Redesigning a minibinder against a DUF3565 protein

The target is a DUF3565 domain-containing protein from Minwuia.

Target sequence: MQRRITGFGLDDKGERFARLDCGHRQHVRHRPPFVERPWAESEAGRASMLGETLDCLRCDRLEMPDGVTPYRETPVFDQATVPAGLLKDHETKPGTWGRLEVLAGRMRCVFADPVGRAADLGAGENSPIPPEASHHVELHDGARFRVVFLRVAADGG

Starting binder sequence: QQNDKNKLYSRKEVLEGLEDELDTEEAKKLFEEYVKKEPKKGSKYLTYEEGLKALKYVLKKYRR

The two are predicted to dock like this:
């Protein structure tokens, strides 16, 4: 998924990273000939890239970043109580992760492009839901589930 | 760099071309599996084009 650069920093090993609006960190280095990022080597070059995008493969793989904090959960839903809006493609807001938690039965979480995959989930299993990822749910076999919402820190500095 | 088509690169030099989001043990394992089969059956060195093909293979497999 394309994610905006919100800042830069150094990790515990002194390696430079970009902060992405999904909450992931991505190392940014100039490593010719296979990786050419001359902008990464100067403060002015890095500042010029704020608001530009990088491709976050960790979002595409449904990998939750570190440092997100839960702030809300839905009631437990089943076939009778699930809101109709969850059964059609919809997105979480920018900076908001979801965690789909299946309590009983089976269901699917189906992601549109660019994620482009489906998670088939049984009791005790879960799936991350990246910010702005278009998805819907399909309930099977007595499915009962909830969604936990997690916030990406506004100033990842 | 790209203009020196005869230059050879070690596996380590090519691996430094992994995108930083791909710099994982899983991705490195996929790279090693590729180079055992494709460039020249375990060759220690790759051309620039062989290196690019290896990195593209890893990216494609890692997403799945």
């Amino acid at each position: 998924m394309q994610r905006r650069i919100t800042g830069f920093g150094l990790d515990d090993k002194g390696e430079r990273f970009a902060r992405l609006d999904c909450g992931h960190r991505q190392h940014v280095r100039h490593r010719p000939p296979f990786v050419e990022r001359p902008w990464a080597e100067s403060e002015a070059g890095r500042a010029s890239m704020l608001g530009e995008t990088l491709d976050c493969l960790r979002c595409d793989r449904l990998e939750m970043p570190d440092g997100v904090t839960p702030y809300r959960e839905t009631p437990v839903f089943d076939q009778a109580t699930v809101p109709a809006g969850l059964l059609k493609d919809h997105e979480t807001k920018p900076g908001t992760w979801g965690r789909l938690e299946v309590l009983a039965g089976r269901m699917r979480c189906v992601f549109a492009d660019p994620v482009g995959r489906a998670a088939d989930l049984g009791a005790g299993e879960n799936s991350p839901i990246p910010p702005e990822a278009s998805h819907h749910v399909e309930l099977h076999d007595g499915a009962r589930f909830r969604v936990v919402f997690l916030r990406v820190a506004a100033d990842g500095g | 760099q790209q203009n020196d088509k005869n230059k050879l690169y070690s596996r380590k030099e090519v691996l430094e071309g992994l995108e930083d989001e791909l710099d994982t043990e899983e991705a490195k394992k996929l790279f090693e599996e590729y180079v055992k089969k494709e460039p020249k059956k375990g060759s220690k060195y790759l051309t620039y084009e062989e290196g690019l093909k290896a990195l593209k293979y890893v990216l494609k497999k890692y997403r799945r």

All structures and binding outcomes here are computed predictions, not measurements.

1. Problem: In the starting binder, our first parent sequence, Glu16 in helix 1 makes a backbone hydrogen bond with target Arg31, and Leu55 in helix 3 rests against target Phe34. Is predicted binding increased, decreased, or unchanged by E16A+L55F? Solution: Decreased. The design cannot be placed reliably on the target, so there are no contacts to show which substitution is responsible.

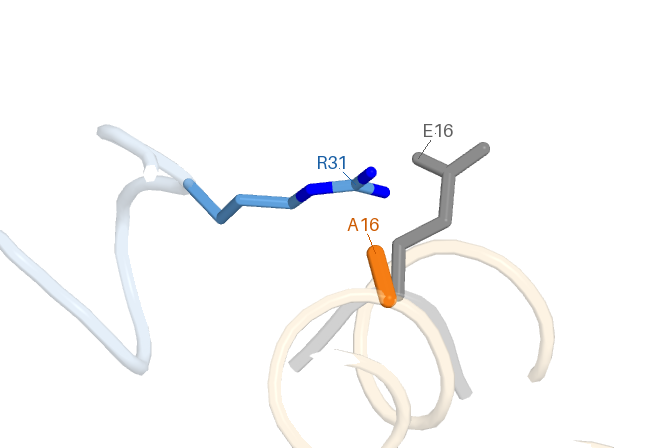
E16A beside target Arg31, with the old side chain in gray, the new one in orange and the target in blue. Each close-up shows one of several predicted models, with close polar atoms joined by dashes; the text counts only contacts that most of the models share.

2. Problem: The binder's Gln1 grazes target Glu36, while its Leu55 meets target Phe34. Is modelled binding better after Q1E+L55A, or not? Solution: It's worse, and no dependable bound structure emerges. Alanine may be too small to cover the target's aromatic ring, though an added negative charge near Glu36 could also contribute.

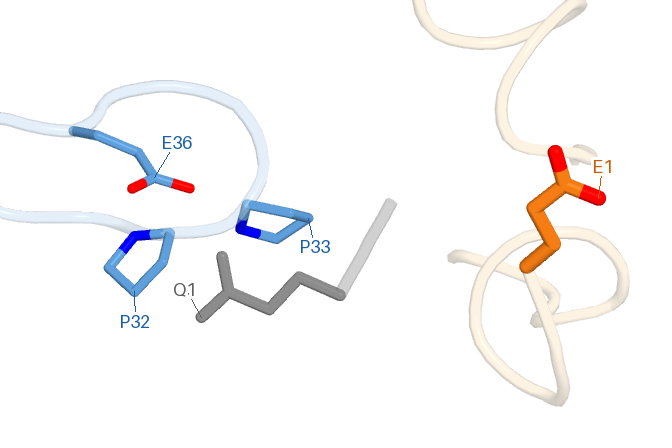
Q1E, overlaid on the earlier design's pose, with target Pro32, Pro33 and Glu36.

3. Problem: Binder Gly17 in helix 1 brushes target Phe34 and Val35, and binder Leu52 in helix 3 leans on Phe34. Is G17A+L52K a predicted gain, a loss, or neutral? Solution: Neutral, so the parent sequence stays. Both positions keep their contacts, with lysine's hydrocarbon stem probably standing in for leucine.

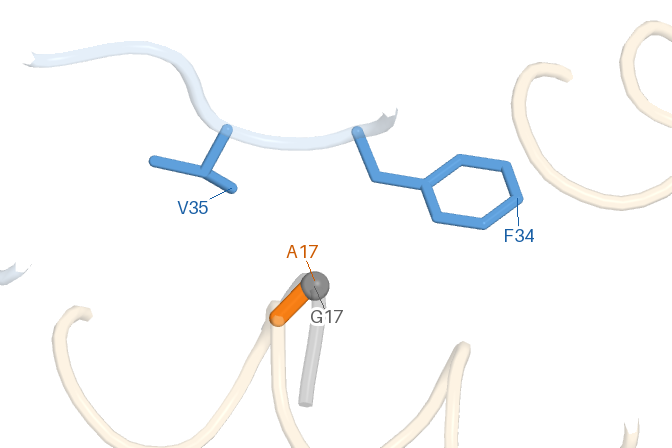
G17A with target Phe34 and Val35.

4. Problem: The binder's loop residue Ser10 has no lasting target contact, whereas its Leu55 touches target Phe34. Is S10T+L55I a predicted upgrade over the parent sequence? Solution: No, it's a sideways move and is not kept. Thr10 stays off the interface, and Ile55 still meets Phe34. Set beside the phenylalanine and alanine designs, this suggests that position 55 suits a medium-sized aliphatic side chain, although each design has a second substitution.

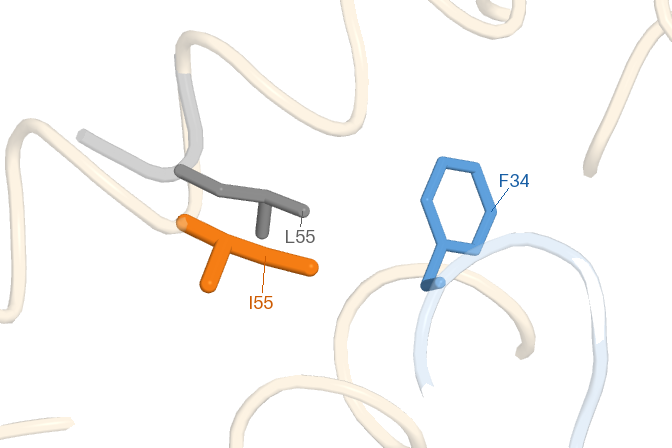
L55I with target Phe34.

5. Problem: Leu59 in the binder's helix 3 lies against target Leu57. Does L59E do anything to predicted binding? Solution: Yes, it weakens it. No reliable complex is available to inspect, but a carboxylate is probably a poor neighbour for a leucine, especially with target Asp55 and Asp60 in the same stretch.

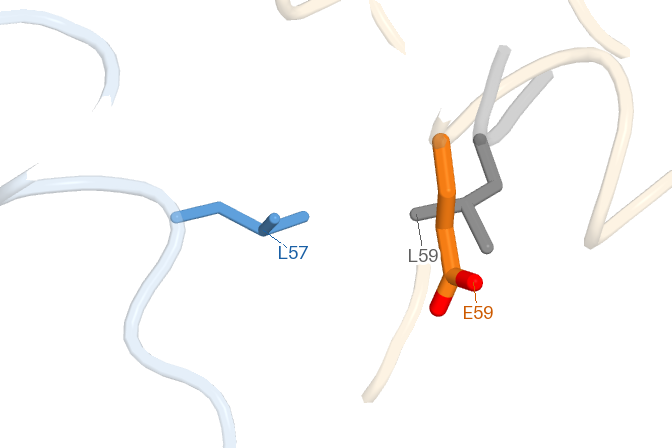
L59E with target Leu57.

6. Problem: Binder Gln1 skims target Glu36, and binder Tyr48 in helix 3 covers target Pro33 and Phe34. Does Q1I+Y48L enhance modelled binding? Solution: Yes, and it becomes the parent sequence. Ile1 has no persistent contact, Leu48 covers the same two residues, and binder Arg63 loses a backbone hydrogen bond with target Arg117. Leucine may fit this nonpolar patch more neatly, but the contacts do not explain the gain.

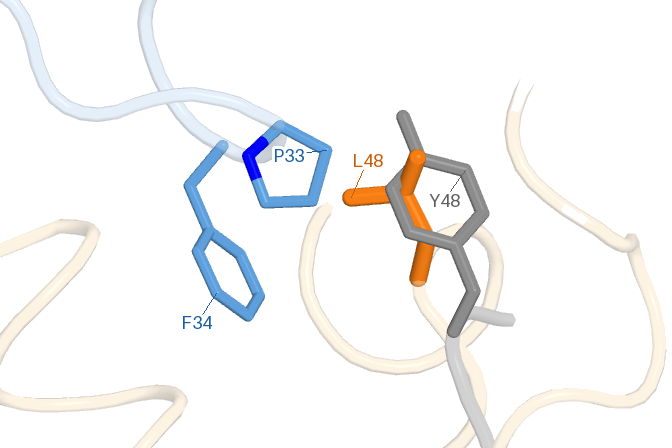
Y48L with target Pro33 and Phe34.

7. Problem: In the binder's opening loop, Asn3 grazes target Pro33 and Tyr9 rests on target Phe34; in helix 1, Glu19 forms salt bridges with target Arg29 and Arg31. Is predicted binding increased, decreased, or unchanged by N3F+Y9W+E19D? Solution: Decreased. Phe3 meets Pro33 and Trp9 covers Pro33 and Phe34, but Asp19 pairs with target Arg37 in place of its former partners. Binder Leu18 also leaves Phe34. The shorter acid may cost more than the new rings provide.

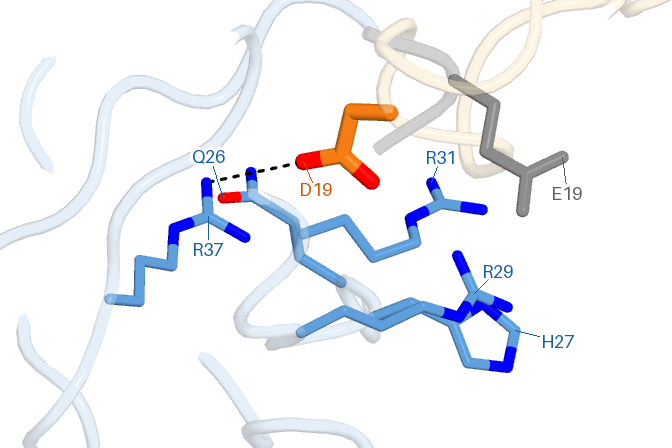
E19D with target Gln26, His27, Arg29, Arg31 and Arg37.

8. Problem: On the binder, Glu16 has a backbone hydrogen bond with target Arg31, Ala27 in helix 2 just reaches target Leu57, and loop residue Glu38 has no stable contact. Is computed binding better after E16K+A27L+E38L, or not? Solution: Better, yes, and all three substitutions carry forward. Neither leucine holds a target contact, and Lys16 puts a positive charge near Arg31, which is normally unfavorable. The contacts leave this improvement unexplained.

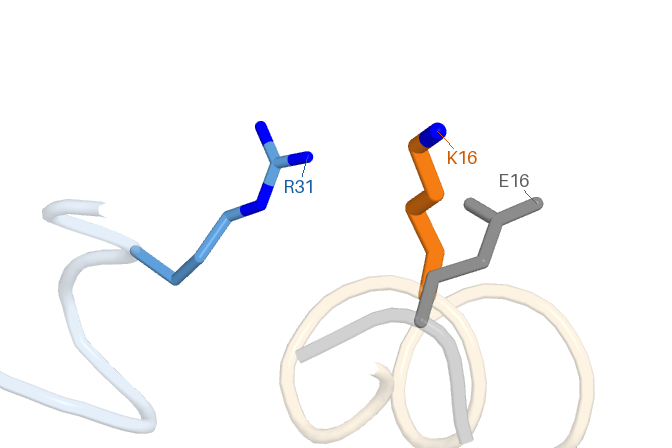
E16K with target Arg31.

9. Problem: Binder Ile1 makes no regular contact, and binder Gly17 lightly touches target Arg31, Phe34 and Val35. Is I1Q+G17A a predicted gain, a loss, or neutral? Solution: A large loss. Gln1 remains free of the target, Ala17 presses on Phe34, binder Leu18 loses that ring, and binder Glu19 loses target Arg29. The added methyl may displace helix 1. However, design 3 tolerates G17A, so the surrounding sequence or the reversal at position 1 may matter.

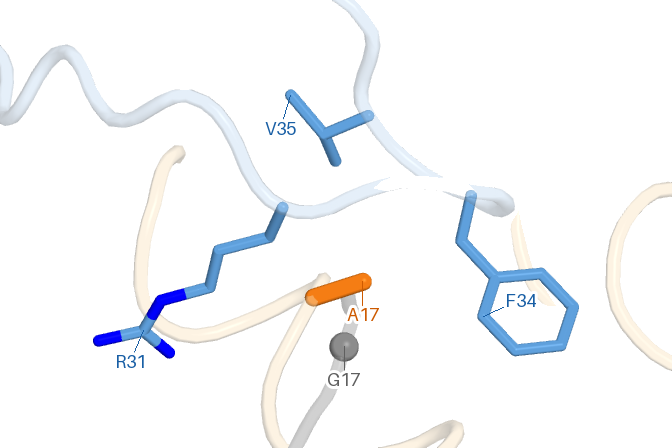
G17A with target Arg31, Phe34 and Val35.

10. Problem: Glu21 in the binder's helix 1 forms a salt bridge with target Arg37. Is E21M a predicted upgrade over the parent sequence? Solution: Yes, it's an upgrade and is adopted. Met21 gives up the bridge and only brushes target Val35 and Arg37. Exposed salt bridges often contribute little, and a flexible nonpolar chain may suit the valine better, though such light contact is thin evidence.

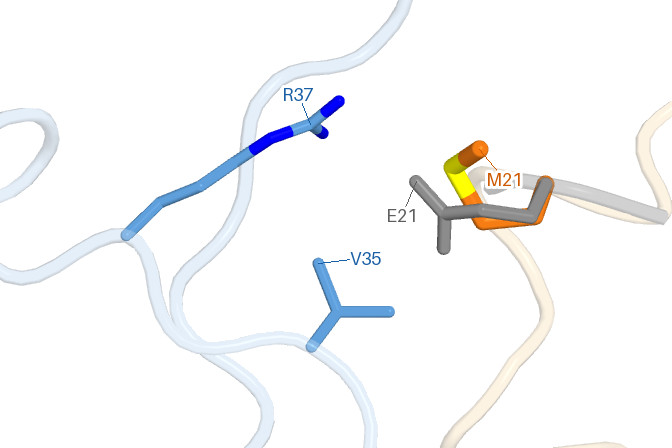
E21M with target Val35 and Arg37.

11. Problem: Binder Val14 in helix 1 touches target Phe34. Binder Asp20 lies against target His27 and Arg29, hydrogen-bonds to the Arg29 backbone and forms salt bridges with Arg29 and Arg37. Binder Tyr62 in helix 3 contacts target Leu57 and Arg61, with a backbone hydrogen bond to the latter. Does V14F+D20N+Y62F do anything to modelled binding? Solution: Yes, it weakens it greatly, leaving no trustworthy pose. Neutralizing the well-connected Asp20 is a plausible cause, but the bulk at 14 or the missing hydroxyl at 62 could share the blame.

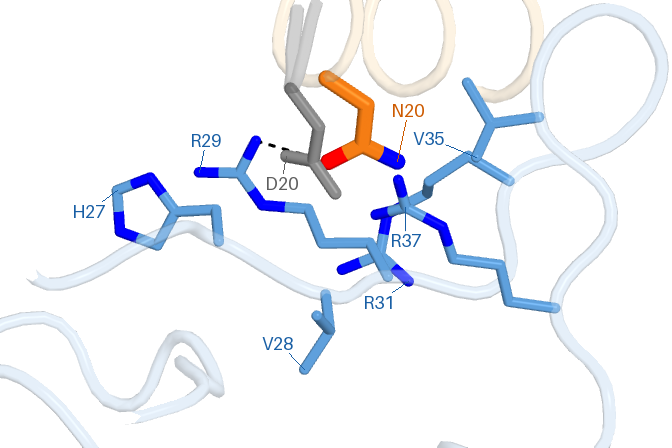
D20N with target His27, Val28, Arg29, Arg31, Val35 and Arg37.

12. Problem: Binder Glu19 lies along target Arg29 and pairs its charge with both Arg29 and Arg31. Does E19D enhance predicted binding? Solution: No, it reduces it sharply. Asp19 holds no target contact, the binder shifts, and its Asp20 loses the hydrogen bond to the Arg29 backbone. Since this lone substitution preserves charge, glutamate's extra methylene probably supplies the reach needed to anchor helix 1.

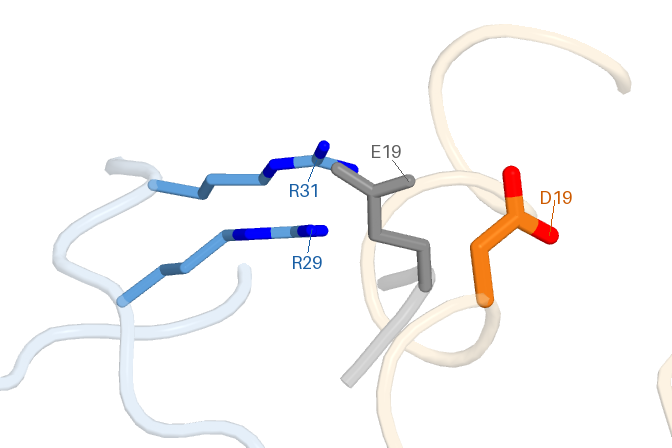
E19D with target Arg29 and Arg31.

13. Problem: In the binder's helix 3, Gly51 has no consistent contact, and Leu59 now only grazes target Leu57. Is predicted binding increased, decreased, or unchanged by G51A+L59Q? Solution: Increased, giving a new parent sequence. Ala51 reaches target Phe34, Gln59 settles against Leu57, and binder Met21 closes on target Val35. Alanine may fill a gap and steady the helix, while glutamine offers glutamate's shape without the charge tried in design 5. Either or both could account for the gain.

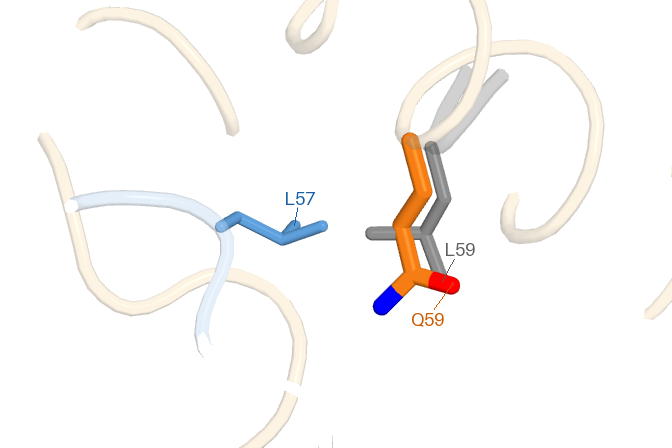
L59Q with target Leu57.

14. Problem: Binder Gly17 skims target Arg31, Phe34 and Val35, binder Asp20 engages target His27 and Arg29, and binder Met21 rests on Val35. Is modelled binding better after G17A+D20E+M21Y, or not? Solution: It's far worse. Ala17 meets Phe34, while Glu20 adds a salt bridge and Tyr21 a hydrogen bond to target Arg37. Yet position 20 loses its bond to the Arg29 backbone, and binder Leu18, Glu26 and Gln59 lose contacts too. Three larger side chains may keep helix 1 from seating closely.

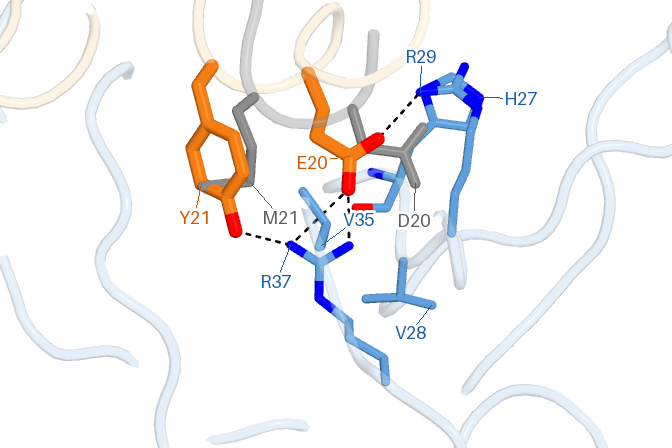
D20E+M21Y with target His27, Val28, Arg29, Val35 and Arg37.

15. Problem: Arg63, at the end of the binder's helix 3, forms salt bridges with target Asp55 and Asp60, lies against Leu57 and Asp60, and has a backbone hydrogen bond with target Arg117. Is R63A a predicted gain, a loss, or neutral? Solution: A loss. Ala63 keeps only the backbone bond, and binder Glu26 and Tyr62 lose their polar links to target Arg61. Arginine's long, positive side chain appears to secure this end of the interface.

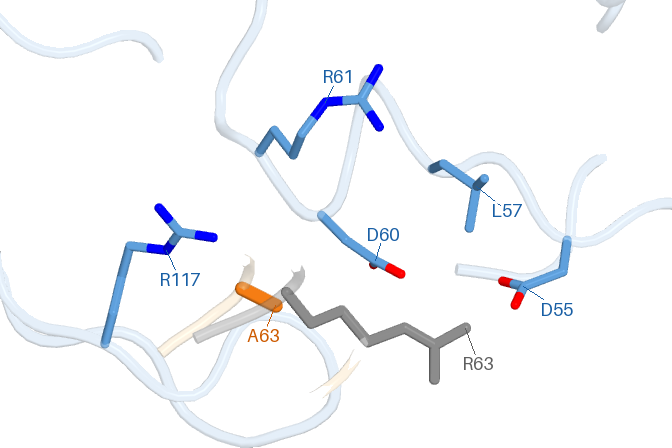
R63A with target Asp55, Leu57, Asp60, Arg61 and Arg117.

16. Problem: Binder Tyr9 covers target Pro33 and Phe34, and binder Arg63 bridges target Asp55 and Asp60. Is Y9W+R63N a predicted upgrade over the parent sequence? Solution: No, it's a downgrade. Trp9 keeps tyrosine's partners. Asn63 touches target Arg61 and retains the backbone bond with target Arg117, but both salt bridges disappear. The resemblance to R63A points to the missing arginine, without clearing tryptophan.

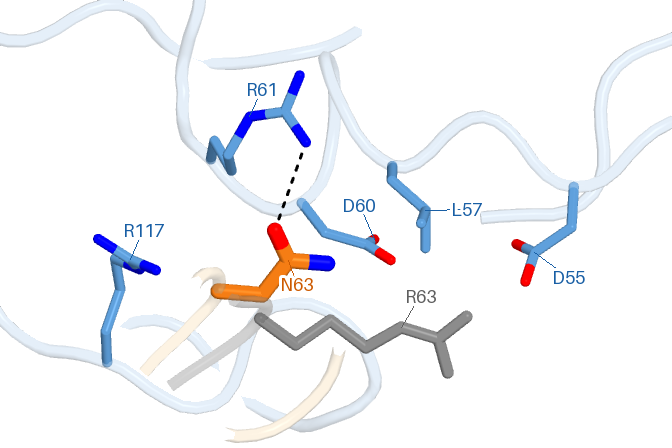
R63N with target Asp55, Leu57, Asp60, Arg61 and Arg117.

The best overall is design 13, which carries Q1I+E16K+E21M+A27L+E38L+Y48L+G51A+L59Q. Its interface is modelled with confidence, and its predicted binding is far better than the starting binder's.

Final sequence: IQNDKNKLYSRKEVLKGLEDMLDTEELKKLFEEYVKKLPKKGSKYLTLEEALKALKYVQKKYRR

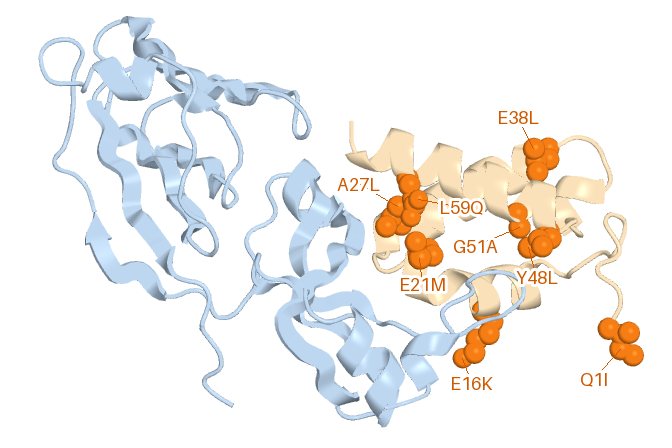
The final complex, with the target in pale blue, the binder in pale orange and side chains that differ from the start as orange spheres.

Against this target, the predictions favor acids of particular lengths facing target Arg29 and Arg31. Binder position 19 needs glutamate's reach. Aspartate appears to suit position 20, where it bonds to the Arg29 backbone, although its replacements come only with other substitutions. At position 21, beside target Val35, methionine is preferred to glutamate.

Around target Pro33 and Phe34, they favor a largely nonpolar cover from binder Tyr9, Val14, Leu18, Leu48 and Ala51, with leucine or isoleucine at 55 and glycine as the safer choice at 17. At the target's helix, they favor binder Arg63 for target Asp55 and Asp60, and an uncharged residue at 59 for target Leu57, while binder Glu26 and Tyr62 hold target Arg61.

The predictions argue against shortening the binder's Glu19, placing an acid at 59 or removing Arg63 and, less certainly, against neutralizing Asp20 or crowding the contact face of helix 1.